# Side-chain requirements of a minibinder for an ABM domain-containing protein

## The starting interface

The starting design was a 63-residue minibinder that laid two helices against a mostly helical surface of its target, an ABM domain-containing protein from Alteromonadaceae. All structures and binding effects described here were computed, and none has been tested experimentally.

Target sequence: MSVKRRRTFHLSGINPRQKKELMMTVCVIATARTSLSDAAKVTALFETLQEHSRKEEGCIQYDLGLREVDEEVEVLVMEQWTSQAALDDHMTLPHFTAFQEVSEGLIKDVTMHVYTLHS

Starting binder sequence: SKTEAENFDEQLEFLERKMREAAEELRELQRRGASREEIDRARDKLEVFEAFYRYALERRNEL

Folding the sequences together gives this model.
């Protein structure tokens, strides 16, 4: 049985402002394109990734959007994480790395933009 | 010009291969006494490939 909860960052030795910034919510907007003929199986891959990602302690939001552009489908992923450390940890987890393996060659024009929530 | 069913059948075959590879990796780690953390991560990865397979199979069966 794997450890379900893991502290991604120990904050000793940093000042209060740096500590607050490390704890700020991180937002991600990502997109990928796939062919119409591959859209159903690619969507199933993203849905599996979404289910596992939503179980992560640091995941606040993991939502999928779809649109048809010309003869392709664009998948939008809208994510929020409790911290940059939570996002970094997400990208090391088995469901993320396995997704990269199984989606190889099926998606293209992948973009990802990371934002710190500004209030 | 593959049909949707053919696309899923190819994906299922590919995922079966990924599951076999992950299971072999897990068994090897267990045989050589790898750390509990390494074994747990490999077990989790096998489970994830099984989930990808199950979701794809469900969609295939709906066609």
């Amino acid at each position: 049985m794997s450890v379900k909860r893991r502290r991604t960052f120990h904050l000793s030795g940093i000042n209060p402002r740096q500590k607050k910034e490390l704890m700020m919510t991180v937002c991600v907007i990502a997109t990928a394109r796939t062919s119409l003929s591959d859209a159903a199986k690619v969507t199933a891959l993203f849905e599996t990734l979404q289910e596992h990602s939503r179980k992560e302690e640091g995941c606040i939001q993991y939502d999928l959007g779809l649109r048809e552009v010309d003869e392709e489908v664009e998948v939008l992923v809208m994510e929020q994480w409790t911290s940059q450390a939570a996002l970094d940890d997400h990208m090391t987890l088995p469901h993320f790395t396995a997704f990269q393996e199984v989606s190889e060659g099926l998606i293209k024009d992948v973009t990802m933009h990371v934002y710190t929530l500004h209030s | 010009s593959k049909t949707e069913a053919e696309n899923f059948d190819e994906q299922l075959e590919f995922l079966e291969r990924k599951m076999r590879e992950a299971a072999e990796e897990l068994r090897e780690l267990q045989r050589r006494g790898a750390s509990r953390e390494e074994i747990d991560r490999a077990r989790d990865k096998l489970e994830v490939f099984e989930a990808f397979y199950r979701y794809a199979l469900e969609r295939r069966n709906e066609l």

Binder helix 1 ran from the target's A40 and K41 to its E101 and V102. Helix 2 crossed the target's P94, set the binder's F52 into a largely nonpolar patch, and ended beside the target's acidic E47 and E51. Each step applied substitutions to the running best, initially this design.

## Helix 2 and its surroundings

Step 1 introduced Q11M+F52I+Y55K. The binder's Q11 had touched target K41, its F52 the patch formed by target L45, T48, A98, F99 and V102, and its Y55 target E47, T48 and E51. With these changes, it was predicted to bind far more loosely. No reliable pose emerged, so blame could not be assigned.

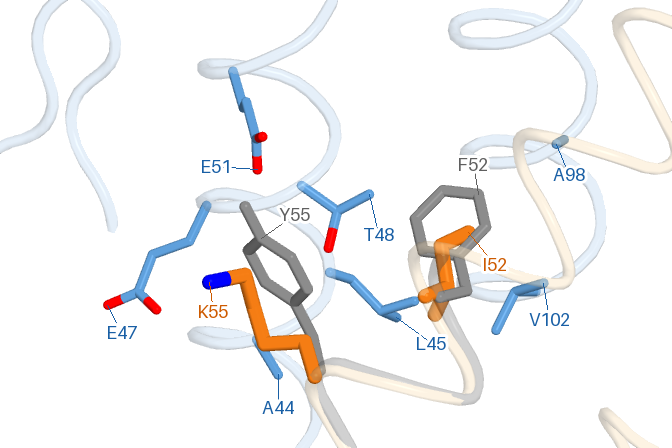
F52I and Y55K near target L45, T48, E47 and E51, with old side chains gray, new ones orange and target residues blue. Dashes in these pictures mark polar contacts in a single prediction; the text follows the consensus of the predictions, so the two can differ.

Step 2 made D44R alone, reversing a charge that lay against target P94. Carrying it, the binder was expected to underperform the running best by a wide margin. Its placement was uncertain, leaving no contacts to explain the loss.

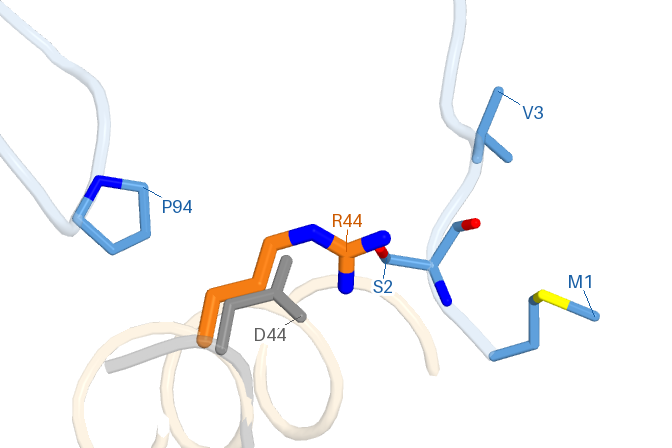
D44R, overlaid on the earlier pose, near target M1, S2, V3 and P94.

Step 3 combined R41L+D44E+F49W. The binder's R41 had hydrogen-bonded to the backbone of target T92, its D44 had met P94, and its F49 had covered A98 and V102. The substitutions made predicted binding essentially no different. The leucine lost the hydrogen bond, the glutamate stayed on P94, and the tryptophan additionally reached target E101. The binder's R54 paired with target E51 while helix 1 lost some contact, so gains and losses may have cancelled.

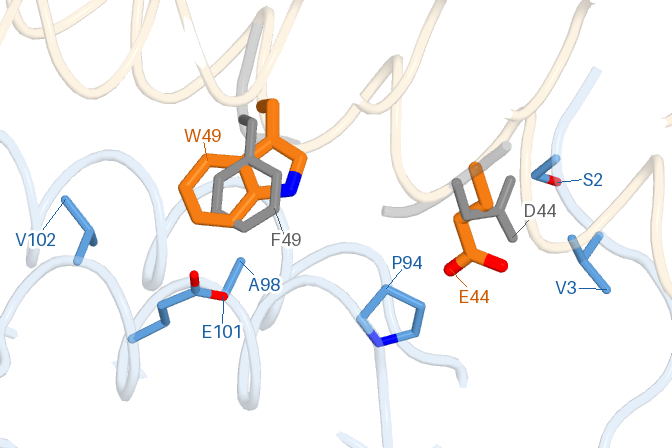
F49W and D44E near target P94, A98, E101 and V102.

## Along both helices

Step 4 introduced E4W+Q11D+F49R, at residues touching target A40, K41 and the A98/V102 pair, respectively. This binder was predicted to hold the target much more loosely, and could not be placed with confidence. A charge facing nonpolar A98 and V102 may have been costly, but it was not tested separately.

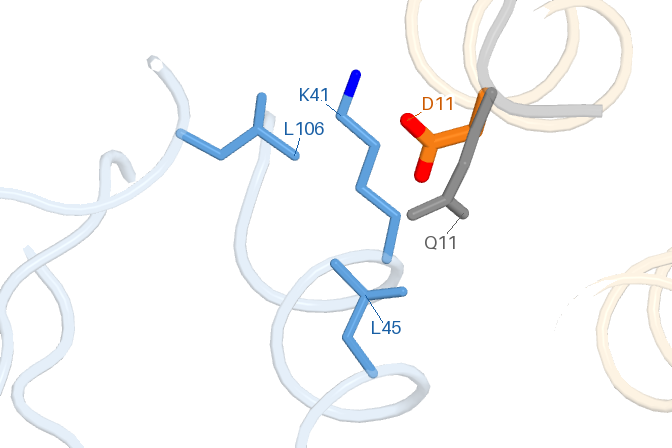
Q11D, overlaid on the earlier pose, near target K41, L45 and L106.

Step 5 made D44Q+V48Y+R59Y. The first two positions had rested against target P94 and H95, and the third had formed a salt bridge with target E47. With these included, the binder was expected to fall far behind the running best. No dependable pose was found; crowding by the tyrosine replacing the small valine was one possible cause.

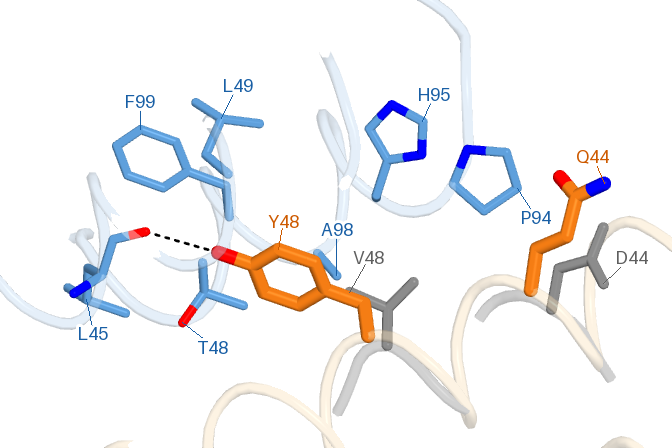
V48Y and D44Q near target T48, P94, H95 and A98.

Step 6 combined E4L+F14L+R59P, replacing side chains that had met target A40, V102 and E47, respectively. Together they made computed binding much weaker, again without a settled pose. Proline may have disrupted the end of helix 2, or leucine may have covered target V102 less well than phenylalanine.

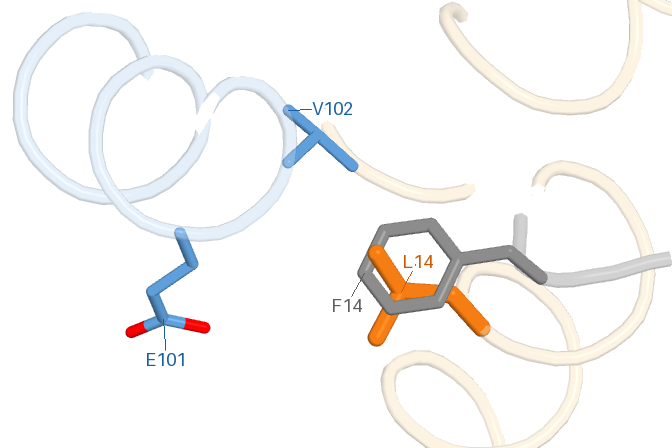
F14L near target E101 and V102.

Step 7 tested Q11Y alone, at the glutamine beside target K41. The variant was predicted to bind much like the running best. The tyrosine kept that contact, reached target L45 and L106, and hydrogen-bonded to the backbone of V102. The binder's E4 and K45 lost contacts, perhaps offsetting the gain.

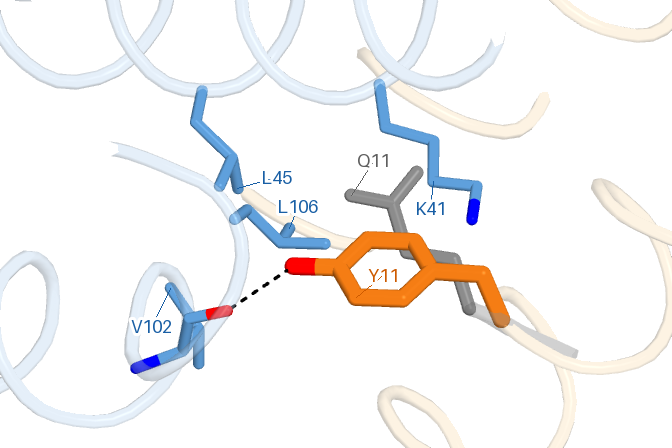
Q11Y near target K41, L45, V102 and L106.

Step 8 introduced N7K+D40E+R41W. The binder's N7 had touched target K41 and hydrogen-bonded to the S37 backbone, its D40 had no steady partner, and its R41 had bonded to the T92 backbone. So altered, it was expected to underperform badly. No trustworthy pose was available to show why.

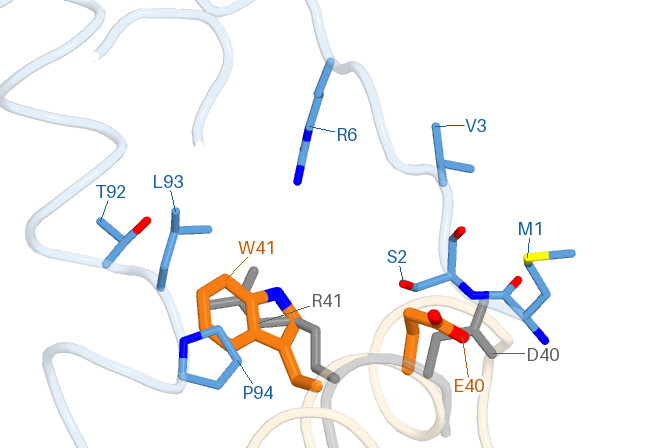
R41W and D40E, overlaid on the earlier pose, near target T92, L93 and P94.

## The surface from target P94 to V102 and its neighbours

Step 9 made K18N+K45F+F49Y. Both binder lysines had formed salt bridges with target E101, with K45 also touching P94 and A98, while the binder's F49 had covered A98 and V102. These substitutions made predicted binding weaker. The pose shifted, the asparagine found no steady partner, the phenylalanine kept only P94, and the tyrosine moved onto P94 and A98. Leaving E101 without either lysine plausibly contributed.

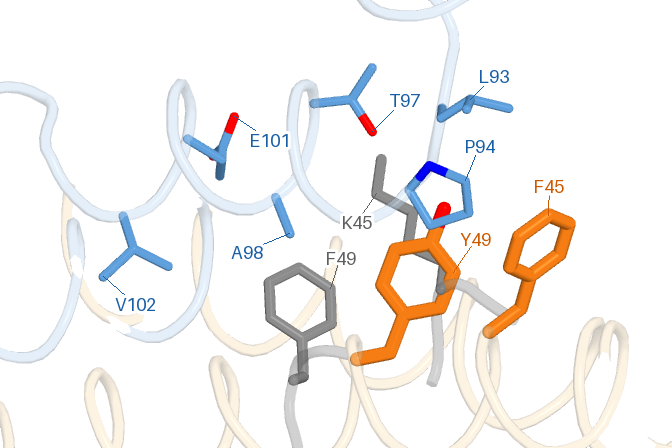
F49Y and K45F near target P94, A98, E101 and V102.

Step 10 combined D40L+V48I+R59Q. The binder's D40 had been free of steady contact, its V48 had touched target H95, and its R59 had paired with E47. The variant was predicted to bind about as tightly as the running best, which remained the starting design. The leucine stayed unengaged, and the glutamine only grazed target A44. The isoleucine extended to target H52, P94 and A98, possibly compensating for the lost salt bridge.

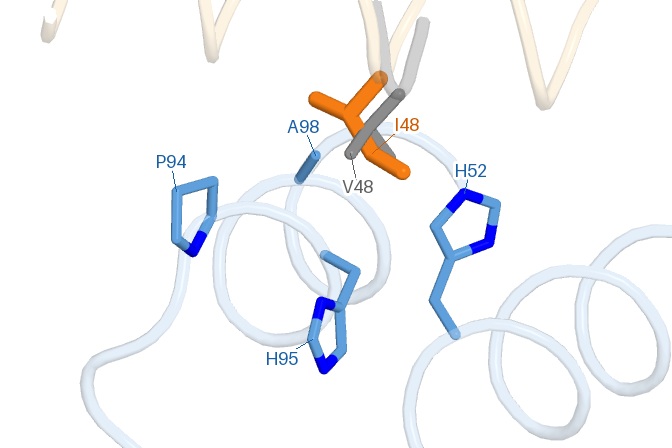
V48I near target H52, P94, H95 and A98.

Step 11 introduced Q11Y+D44R+F52M, at residues facing target K41, P94 and the nonpolar patch, respectively. With all three present, the binder was expected to outbind the running best, and it was carried forward. The tyrosine touched target K41 and V102, the arginine P94, and the methionine L45, A98 and V102. Alone, Q11Y had been neutral and D44R strongly unfavourable. Flexible methionine may therefore have let the helices settle differently, although F52M was not isolated and the contacts did not explain why the arginine was now tolerated.

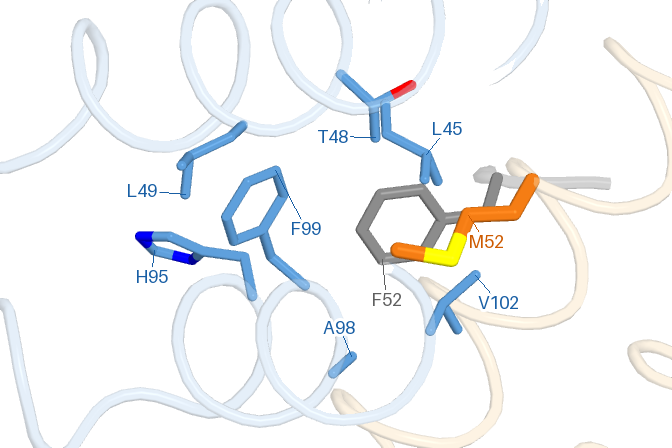
F52M near target L45, T48, A98, F99 and V102.

## The surface from target A40 to E51 and its neighbours

Step 12 made Y55R alone, replacing a tyrosine that now only brushed target T48 and E51. This made predicted binding stronger, and the variant became the running best. The arginine formed salt bridges with target E47 and E51, hydrogen-bonded to T48 and lay against A44. Its long side chain and broad, positively charged tip probably suited this acidic site. Lysine had fared poorly here in step 1, but alongside other substitutions.

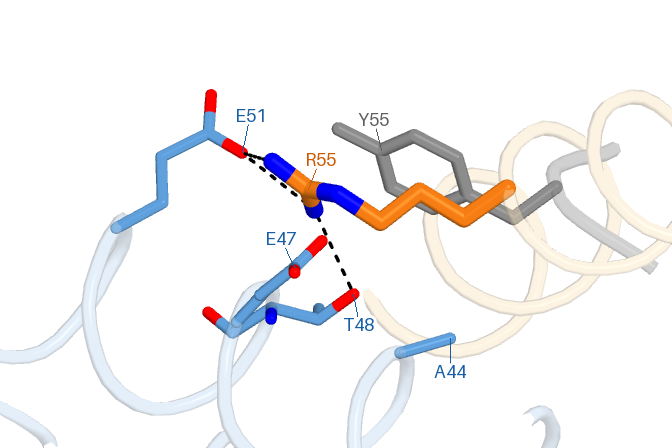
Y55R near target A44, E47, T48 and E51.

Step 13 combined Y11G+F14V+M52F. The binder's Y11 had touched target K41 and V102, its F14 also V102, and its M52 the nonpolar patch. The resulting binder was predicted to bind far more loosely. The restored phenylalanine regained target F99, but the glycine scarcely met K41 and the valine lost steady contact. Shrinking both aromatics probably weakened the grip of helix 1, which glycine may also have destabilised.

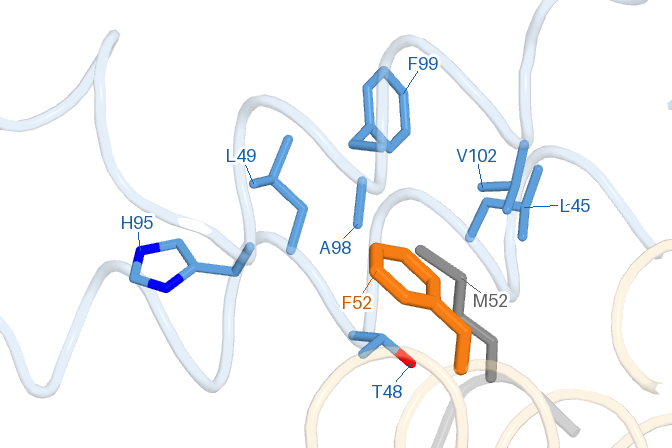
M52F near target L45, T48, A98, F99 and V102.

Step 14 introduced F8L+M52A+R59E. The binder's F8 had covered target A40 and K41, and its M52 had filled the patch. Its R59 had bridged to target E47, touched A44, and hydrogen-bonded to T43 and the A40 backbone. With these changes included, the binder was expected to trail the running best. In a shifted pose, the leucine kept only target K41, the alanine only V102, and the glutamate paired with K41. An underfilled patch and repulsion from target E47 were both plausible causes.

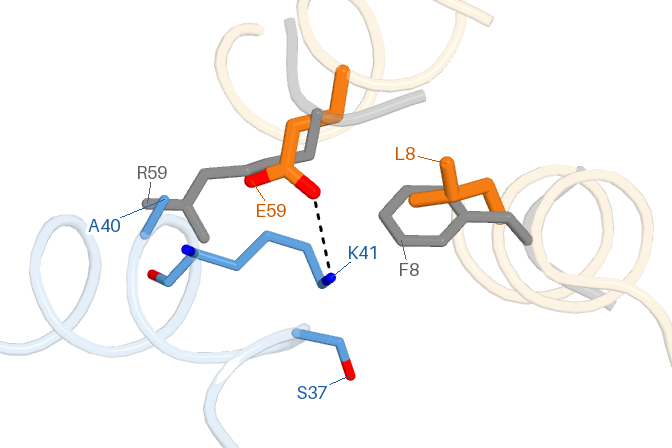
R59E and F8L near target S37, A40 and K41, with the old binder overlaid on the new pose.

Step 15 made R59N alone, replacing the arginine that engaged target A40, T43, A44 and E47. This left computed binding about the same. The asparagine only skimmed target A40 and A44, while the binder's K45 gained a hydrogen bond to target T97. The arginine thus appeared dispensable, perhaps because the binder's R55 already paired with E47.

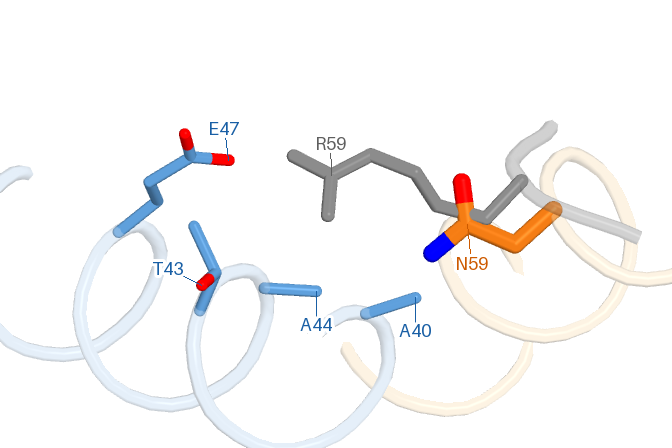
R59N near target A40, T43, A44 and E47.

Step 16 tested N7F, at an asparagine then hydrogen-bonded to target K41. The variant was predicted to bind just like the running best. The ring reached target K41, L45, V102 and L106, but the pose shifted and the binder's F8 and Y11 left K41. Contact seemed to have been redistributed rather than added.

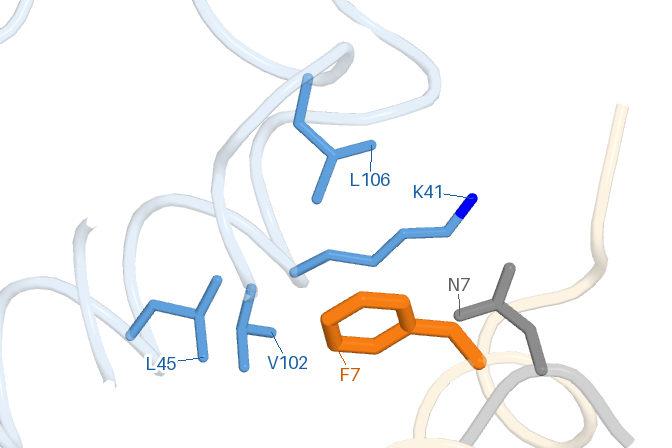
N7F near target K41, L45, V102 and L106, with the old binder overlaid on the new pose.

Step 17 combined F8E+K45F+R59H. The binder's F8 had touched target A40 and K41, its K45 target P94, A98 and E101, and its R59 the stretch from A40 to E47. Bearing these, it was expected to track the running best closely. The glutamate hardly met target K41, and the histidine retained only A40. The phenylalanine lay across target P94, T97 and A98, which may have compensated for the lost salt bridges.

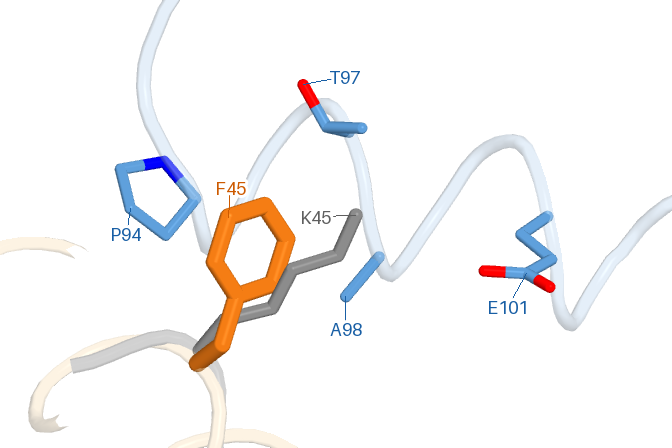
K45F near target P94, T97, A98 and E101.

## What the target asks of a binder

The best design overall came from step 12. It carried Q11Y+D44R+F52M+Y55R and was predicted to bind far better than the starting design.

Final binder sequence: SKTEAENFDEYLEFLERKMREAAEELRELQRRGASREEIDRARRKLEVFEAMYRRALERRNEL

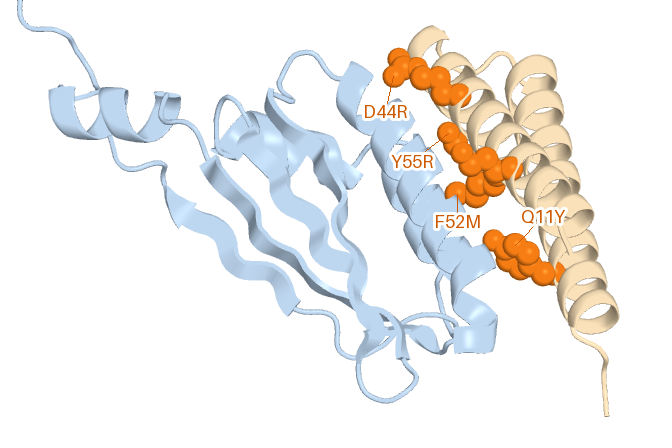
The final complex, with the target pale blue, the binder pale orange and side chains differing from the start as orange spheres.

The predictions favoured arginine at binder position 55, facing target E47 and E51, the only gain traced to a single substitution. They also favoured a substantial nonpolar side chain at 52, with methionine in the best design, against target L45, A98 and V102. Aromatics at binder positions 11, 14 and 49 covered target V102, and valine or isoleucine at 48 suited target H95. Keeping a lysine near target E101 appeared prudent, whereas binder positions 7, 8 and 59 were more forgiving.

The models argued against shrinking binder positions 11 and 14 together and against introducing D44R on its own. Alanine at 52, tyrosine at 48, arginine at 49, and proline or glutamate at 59 were also suspect, although each appeared only in combination with other substitutions.